Mutating a nanobody against holo-[acyl-carrier-protein] synthase

The target, a bacterial holo-[acyl-carrier-protein] synthase: MVRGIGNDIIEMERIRKALEKNSRFFTKLFTPREQEYLRSRKDFVQAVAGRFAAKEAVAKALGTGFRSFGMADIEILGDDIGKPVVLLSEKVRSAVKGGEDLQVMVTISHSRDHALATALAMEEVSH

The starting nanobody, numbered sequentially along its chain: QVQLQESGGGLVQAGGSLRLSCAASGNSRIINTMGWYRQAPGKEREFVAAIFSGGDTGYADSVKGRFTISRDNAKNTVYLQMNSLKPEDTAVYYCASLVYGYWGQGTQVTVSS

Predicted starting complex, target first:
């Protein structure tokens, strides 16, 4: 059952400037596993921009914003073929009604100057 | 064209110190966010330290308290002061600006026991 949809678009240059300014943007918004993954990407800024947009899109799909939890609580890794996989912390699941059954999918696209992400929040429903 | 040139690597005894330098040519903005990475034989390249445009720094847990990253904007150069060196610090050390996608060619650091 679909519970929400969200998207977000971000300029690469906004991300580049944030990454240049101080360590807190990167280390507070991304988990250690995400940080390792992102540092290994060929285009670091593009990868970070996509993940940032994806976390924003997820928060919009949930309808929560980042009031009860932060961006690190929405962890986005890759599966064995590079497809984004969303992992939600217990904080996120506790902040959403029926959060224990919550599943979220994302897709990420890039142009030269922007990253776009779309998120679909679904509730796994038994009969 | 941007070039990053590491220097200062070598052989040092455990407990010793070494200072690496990374001179950047071309774009003065490149040193706004610079980092050091290392790769030991048979291992993945790993993060060591970074310095940011605001002067903030970050370190891998394995080097905190022993390594210090610094920057000289006038010389367009970033440094890594490595103290209390251990054999496990042996690696090729690279400077890089991930934000701009530039990498140096690396300098070998070997710490003998």

However plausible they look, all structures and binding effects here are computed rather than measured.

Problem: In the nanobody's CDR2 loop, F52 rests against target N22 and S23, while D56 touches N22 and hydrogen bonds to S23. What does F52L+D56S do?

Solution: It is predicted to destabilize the complex greatly, and no reliable pose emerges. Both side chains shrink, so they may no longer reach the target's loop. The starting design remains the parent, the best so far and the base for the next candidate.

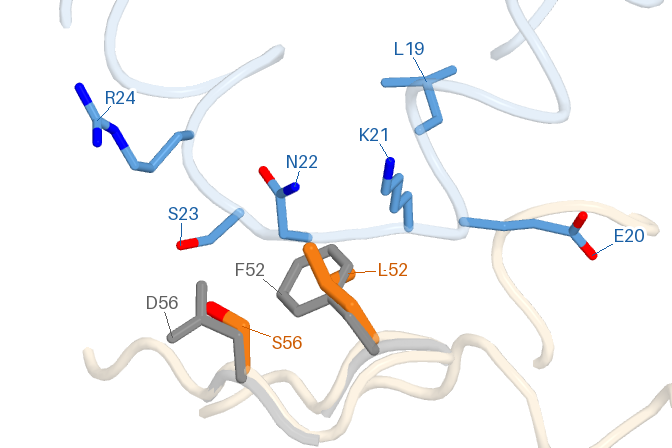
F52L+D56S on the parent's pose near target N22 and S23, with old side chains gray, new ones orange and target residues blue. Each close-up shows one of several predicted models, with close polar atoms joined by dashes; the text follows the consensus of the predictions, so the two can differ.

Problem: In CDR1, N32 grazes target E20 and T33 leans on it, while F52 still meets target N22 and S23. How does N32H+T33N+F52Y fare?

Solution: This candidate is predicted to stabilize the complex and becomes the parent. The nanobody shifts, with H32 and N33 hydrogen bonding to the target backbone at E20 and L19. Y52 lies against target F26 and T27 and bonds to R39, whose backbone also engages framework Y37. Some CDR2 backbone bonds are lost, but the new polar anchors probably outweigh them. No single mutation can take the credit.

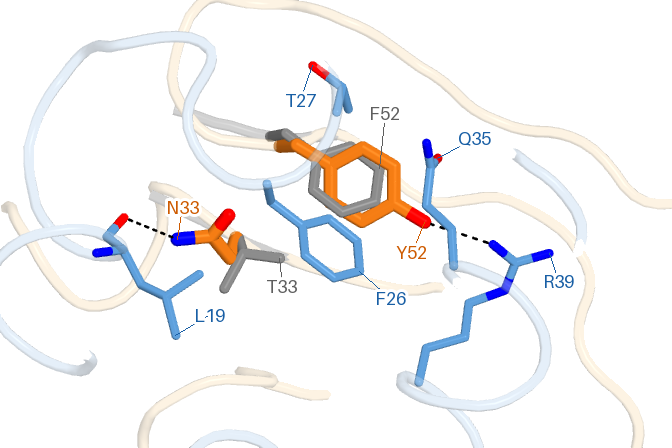
F52Y and T33N near target L19, F26, T27 and R39, with the old binder laid onto the new pose.

Problem: G54 in CDR2 bonds through its backbone to target N22 and S23, and L98 in CDR3 sits against target F44. What follows from G54K+L98D?

Solution: The pair is predicted to destabilize the complex severely, leaving no trustworthy pose. Aspartate is a poor partner for a phenyl ring, and lysine may crowd the target's loop. The parent stays.

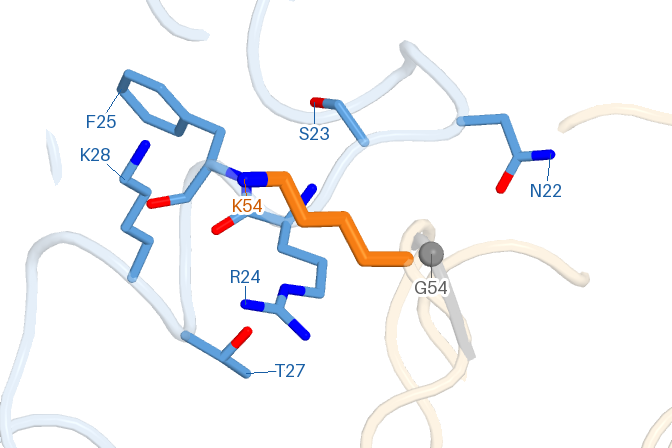
G54K on the parent's pose, beside target N22, S23 and R24.

Problem: S53 in CDR2 hydrogen bonds to the target backbone at L19 and K21. V99 in CDR3 nestles among target R16, L19, F44 and V45, its backbone bonded to R16. What about S53E+V99I?

Solution: The mutations are predicted to destabilize the complex strongly, so neither is kept. I99 retains the R16 bond, but E53 only brushes the target, and the H32 and N33 bonds disappear. A long, charged side chain probably fits badly beside the target backbone.

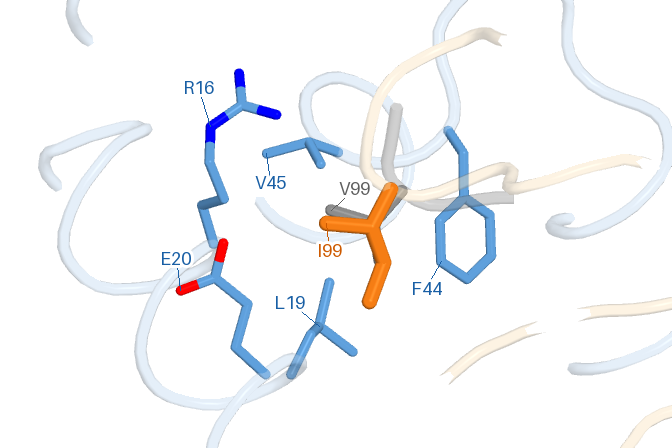
V99I among target R16, L19, E20, F44 and V45.

Problem: Y52 meets target F26, T27 and R39, G54 holds N22 and S23, and V99 occupies the patch around L19 and F44. What happens with Y52H+G54P+V99Y?

Solution: The parent stays, as this set is predicted to destabilize the complex greatly. H52 still bonds to target R39, but P54, lacking a backbone NH, hardly meets the loop. Y99 stays on the patch, yet the nanobody slides, loses its CDR1 bonds and brings its D61 near the like-charged target E36. Added bulk may force that move.

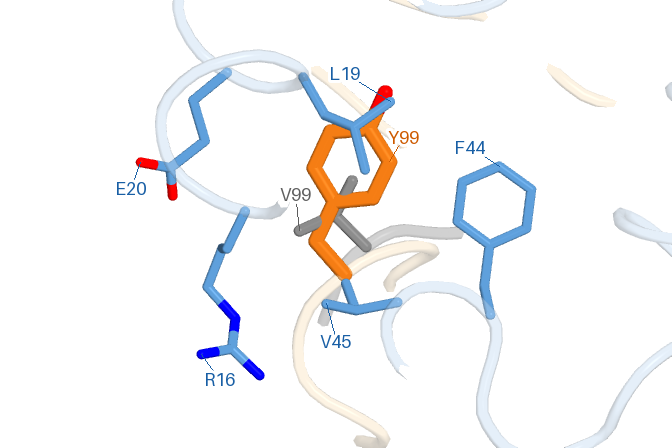
V99Y with target R16, L19, F44 and V45.

Problem: Y52 bonds to target R39, while S53 and G54 bond along the target's L19 to S23 stretch. Where does Y52F+S53N+G54E lead?

Solution: It is predicted to destabilize the complex sharply and is dropped. With no dependable pose, the cause is uncertain, though phenylalanine lacks tyrosine's hydrogen-bonding hydroxyl and the other mutations enlarge a close-fitting turn.

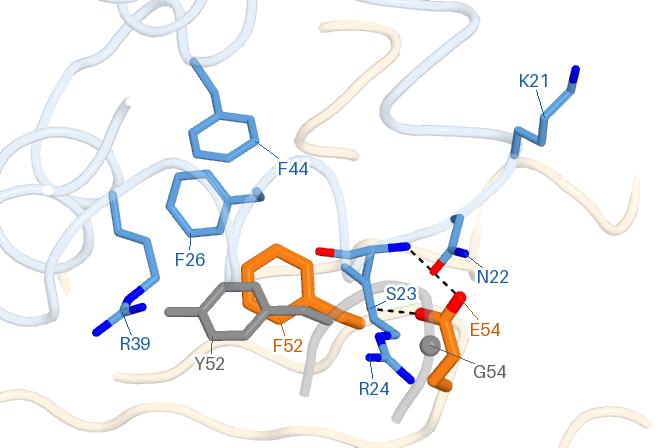
Y52F and G54E near target N22, S23, F26 and R39.

Problem: D56 forms a salt bridge with target R24 and a hydrogen bond with T27. Y52 meets target F26, T27 and R39, and L98 touches F44. How does Y52F+D56G+L98F compare?

Solution: It is predicted to destabilize the complex, and the parent stands. The nanobody docks differently, with F52 against target R16, L19 and V45, F98 against L19 and E20, and G56 making no lasting contact. Removing CDR2's polar anchors plausibly lets the rings settle elsewhere.

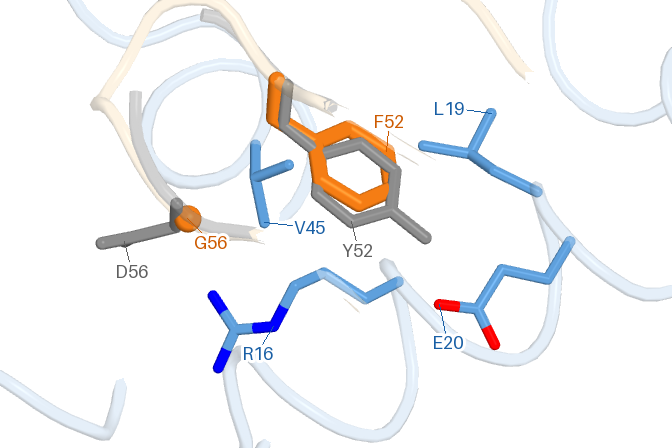
Y52F and D56G with target R16, L19 and V45, the old binder laid onto the new pose.

Problem: Y52 lies on target F26 and T27, S53 bonds to the target backbone, and L98 meets F44. What comes of Y52T+S53D+L98W?

Solution: These changes are predicted to destabilize the complex heavily and are discarded. No credible pose is found. Threonine may be too short to replace the ring, and tryptophan too large beside target F44.

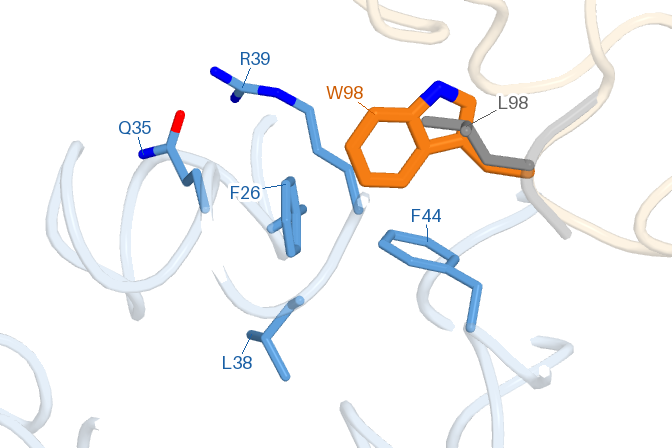
L98W on the parent's pose, near target F26, R39 and F44.

Problem: V99 fills the patch at target R16, L19, F44 and V45, and its neighbor Y100 hydrogen bonds to target E20. What is the effect of V99T+Y100R?

Solution: The pair is predicted to stabilize the complex, giving a new parent. Threonine, shaped like valine, keeps most of the packing and adds a hydrogen bond to target E20, while R100 forms a salt bridge with it. These gains apparently outweigh R100's closeness to the positive target R16 and the loss of G54's backbone bonds.

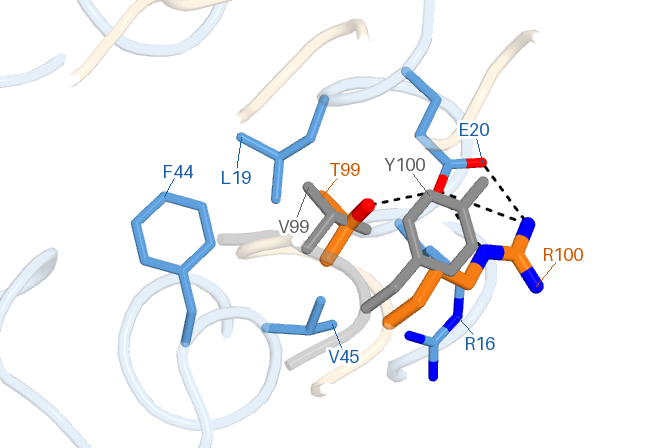
V99T+Y100R with target R16, L19, E20 and F44.

Problem: R29 in CDR1 now only skims target E20. In CDR2, G54 lightly touches target N22, S23 and R24, and Y59 grazes R39. What does R29N+G54Q+Y59M do?

Solution: This candidate is predicted to destabilize the complex and is set aside. Q54 gains bonds to target K21 and S23, but N29 and M59 make no stable contact. H32 and S53 lose backbone partners and D56 no longer rests on target T27, so glutamine may gain its contacts at its neighbors' expense.

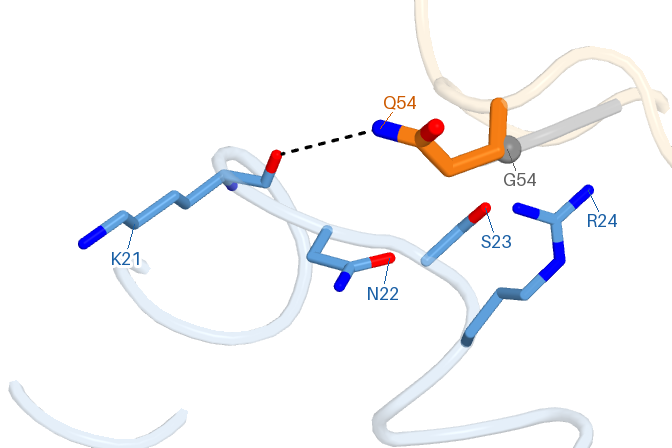
G54Q beside target K21, N22, S23 and R24.

Problem: R29 skims target E20, S53 bonds to the K21 backbone, and R100 pairs with E20 beside R16. How about R29L+S53T+R100S?

Solution: Together they are predicted to destabilize the complex greatly, leaving the parent in place. In a different docking arrangement, T53 meets target K42, S100 just reaches T27 and R39, and L29 has no consistent partner. Losing the arginines near target E20 may remove what orients the nanobody.

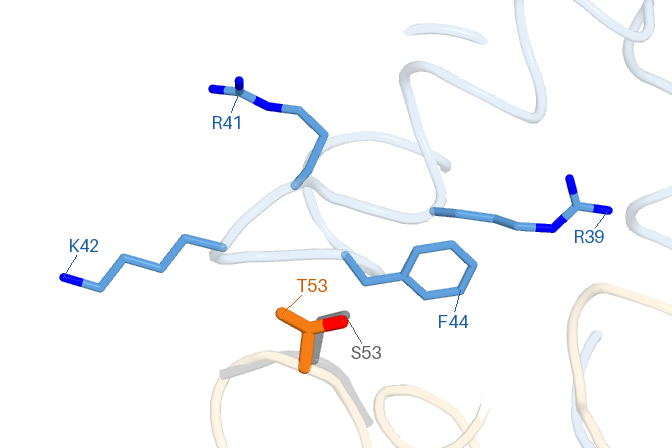
S53T near target R39, K42 and F44, with the old binder laid onto the new pose.

Problem: Y52 meets target F26, T27 and R39, while T99 sits among L19, F44 and V45 and bonds to R16 and E20. What happens with Y52V+T99R?

Solution: No convincing pose survives, and the pair is predicted to destabilize the complex drastically. Valine gives up both ring and hydroxyl, and arginine likely suits neither the greasy patch nor nearby target R16. The parent is unchanged.

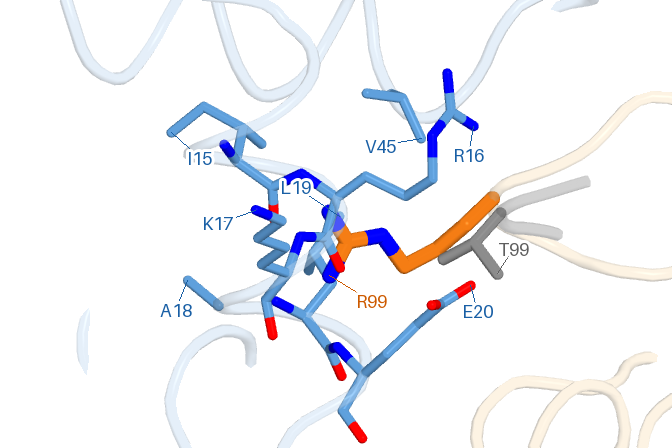
T99R on the parent's pose, near target R16, L19, E20 and V45.

Problem: G54 skirts the target's loop, D56 touches target R24 and bonds to T27, and L98 rests on F44. What results from G54E+D56E+L98F?

Solution: The trio is predicted to destabilize the complex strongly and is not kept. E54 bonds to target S23 and F98 still meets F44, but E56 only grazes S23. The nanobody moves, and H32, N33 and Y37 lose their bonds to the target backbone, perhaps because the larger side chains push it out of register.

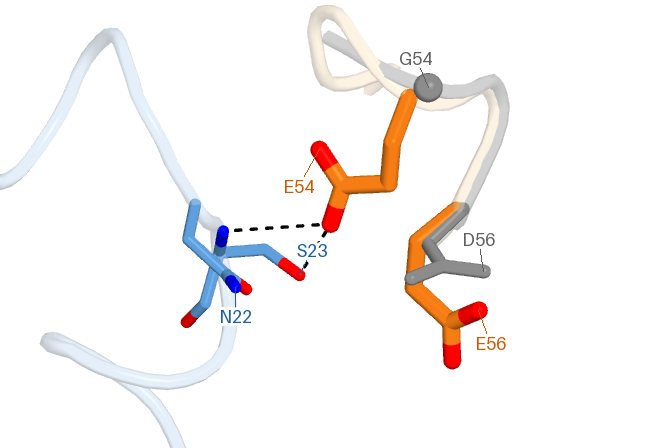
G54E and D56E by target N22 and S23, with the old binder laid onto the new pose.

Problem: G54 lies near target N22 to R24, L98 touches F44, and R100 forms its salt bridge with E20. How does G54H+L98Y+R100H fare?

Solution: It is predicted to destabilize the complex greatly, so the parent carries on. H54 bonds to target S23 and T27, Y98 meets R39 and F44, and H100 hydrogen bonds to E20. The salt bridge goes and D56 loses target T27, though these contacts do not fully explain so large a drop.

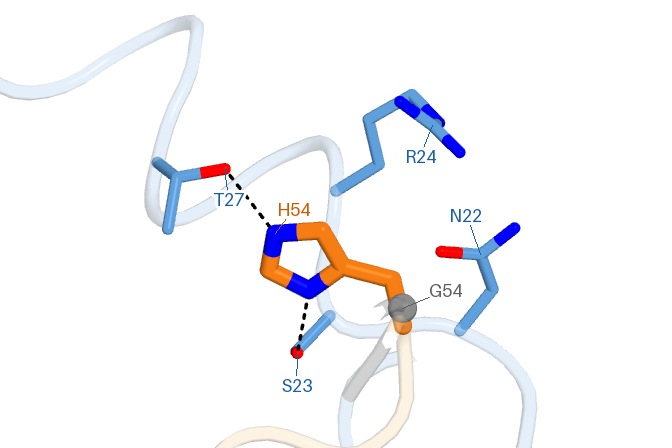
G54H with target S23, R24 and T27.

Problem: G54 and Y59 lightly touch the target's loop and R39 respectively, while T99 fills the patch around target L19, F44 and V45. What about G54N+Y59W+T99W?

Solution: This combination is predicted to destabilize the complex severely and is abandoned. No pose can be trusted, but tryptophan plausibly overfills the space that threonine and valine fit.

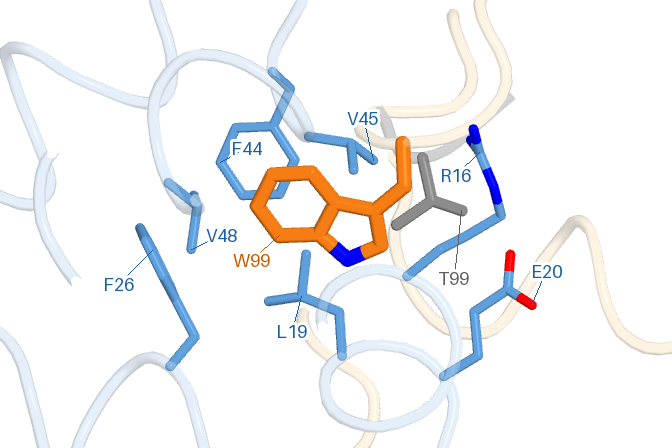
T99W on the parent's pose, among target L19, F26, F44 and V45.

Problem: S53 bonds to the backbone of target K21. T99 sits on the L19 and F44 patch and bonds to target E20, which also pairs with R100. What does S53G+T99V+R100Y do?

Solution: It is predicted to stabilize the complex and becomes the parent. V99 lies against target L19 and F44, and Y100 bonds to E20. G53 only skims the target, but H32 now presses against K21 and N22, and G54 regains a backbone bond to N22. Since positions 99 and 100 revert, this design differs from the second candidate only by S53G, which earns the credit for the gain over that design. Glycine probably lets the loops settle closer.

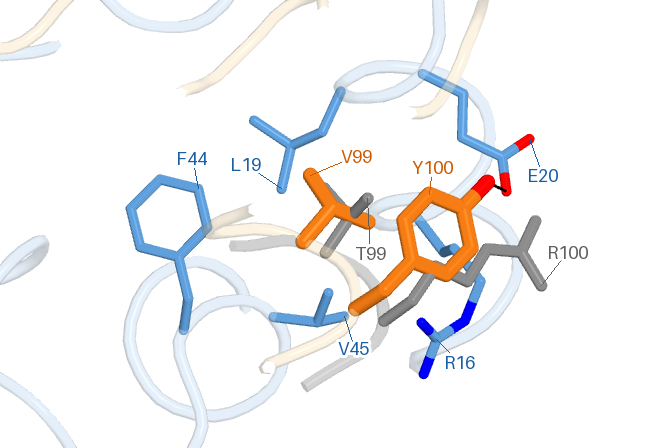
T99V and R100Y with target R16, L19, E20 and F44.

Problem: R29 now forms a salt bridge with target E20, N33 bonds to the L19 backbone, and Y52 meets F26, T27 and R39. What follows from R29N+N33S+Y52D?

Solution: The set is predicted to destabilize the complex greatly and yields no reliable pose, so the parent stays. Shortening all three side chains likely strips anchors from both CDR1 and CDR2.

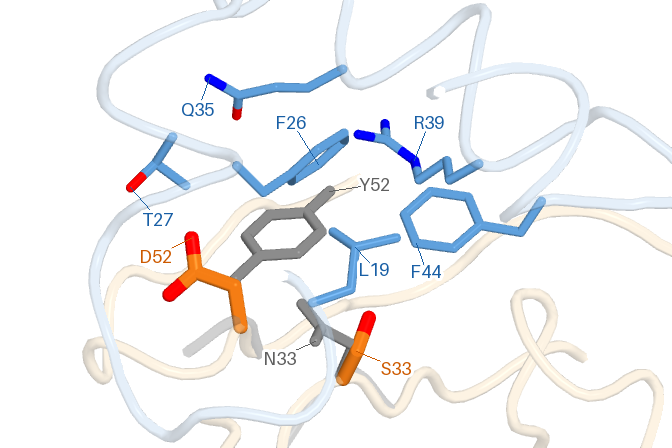
Y52D and N33S on the parent's pose, near target L19, F26, T27 and R39.

The best design is the sixteenth candidate, which carries N32H+T33N+F52Y+S53G relative to the start. It is predicted to form a far more stable complex, with a confidently modelled interface.

Its sequence: QVQLQESGGGLVQAGGSLRLSCAASGNSRIIHNMGWYRQAPGKEREFVAAIYGGGDTGYADSVKGRFTISRDNAKNTVYLQMNSLKPEDTAVYYCASLVYGYWGQGTQVTVSS

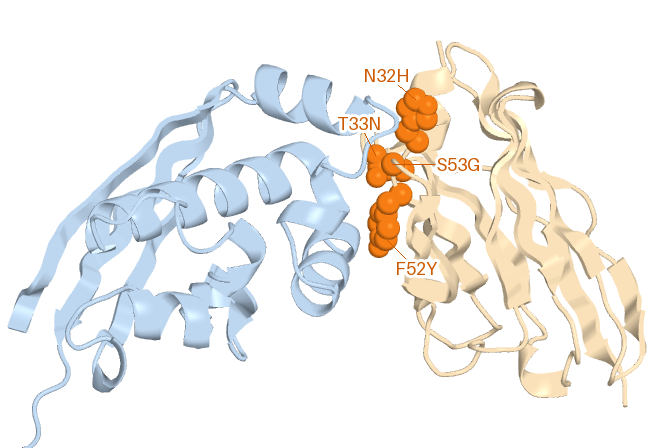
The final complex, with the target pale blue, the nanobody pale orange and side chains that differ from the start as orange spheres.

The predictions favor a binder that combines polar anchors with compact packing. Target E20 takes a salt bridge from R29 and a tyrosine or arginine at position 100, while H32 and N33 hydrogen bond to the target backbone at L19, E20 and N22. Tyrosine at 52 covers target F26 and T27 and bonds to R39, which framework Y37 and F47 also hold. A short acid, D56, serves target R24 and T27.

The hydrophobic patch at target L19 and F44 favors leucine at 98 and valine or threonine at 99, whose backbone bonds to target R16. Beside the target's K21 to R24 loop, glycines at 53 and 54 do best.

The predictions argue against bulk or charge at 53, 54, 98 and 99, and against replacing Y52 or D56, although those mutations always came in combinations. Above all, they disfavor new contacts that come at the cost of CDR1's hold on the target backbone.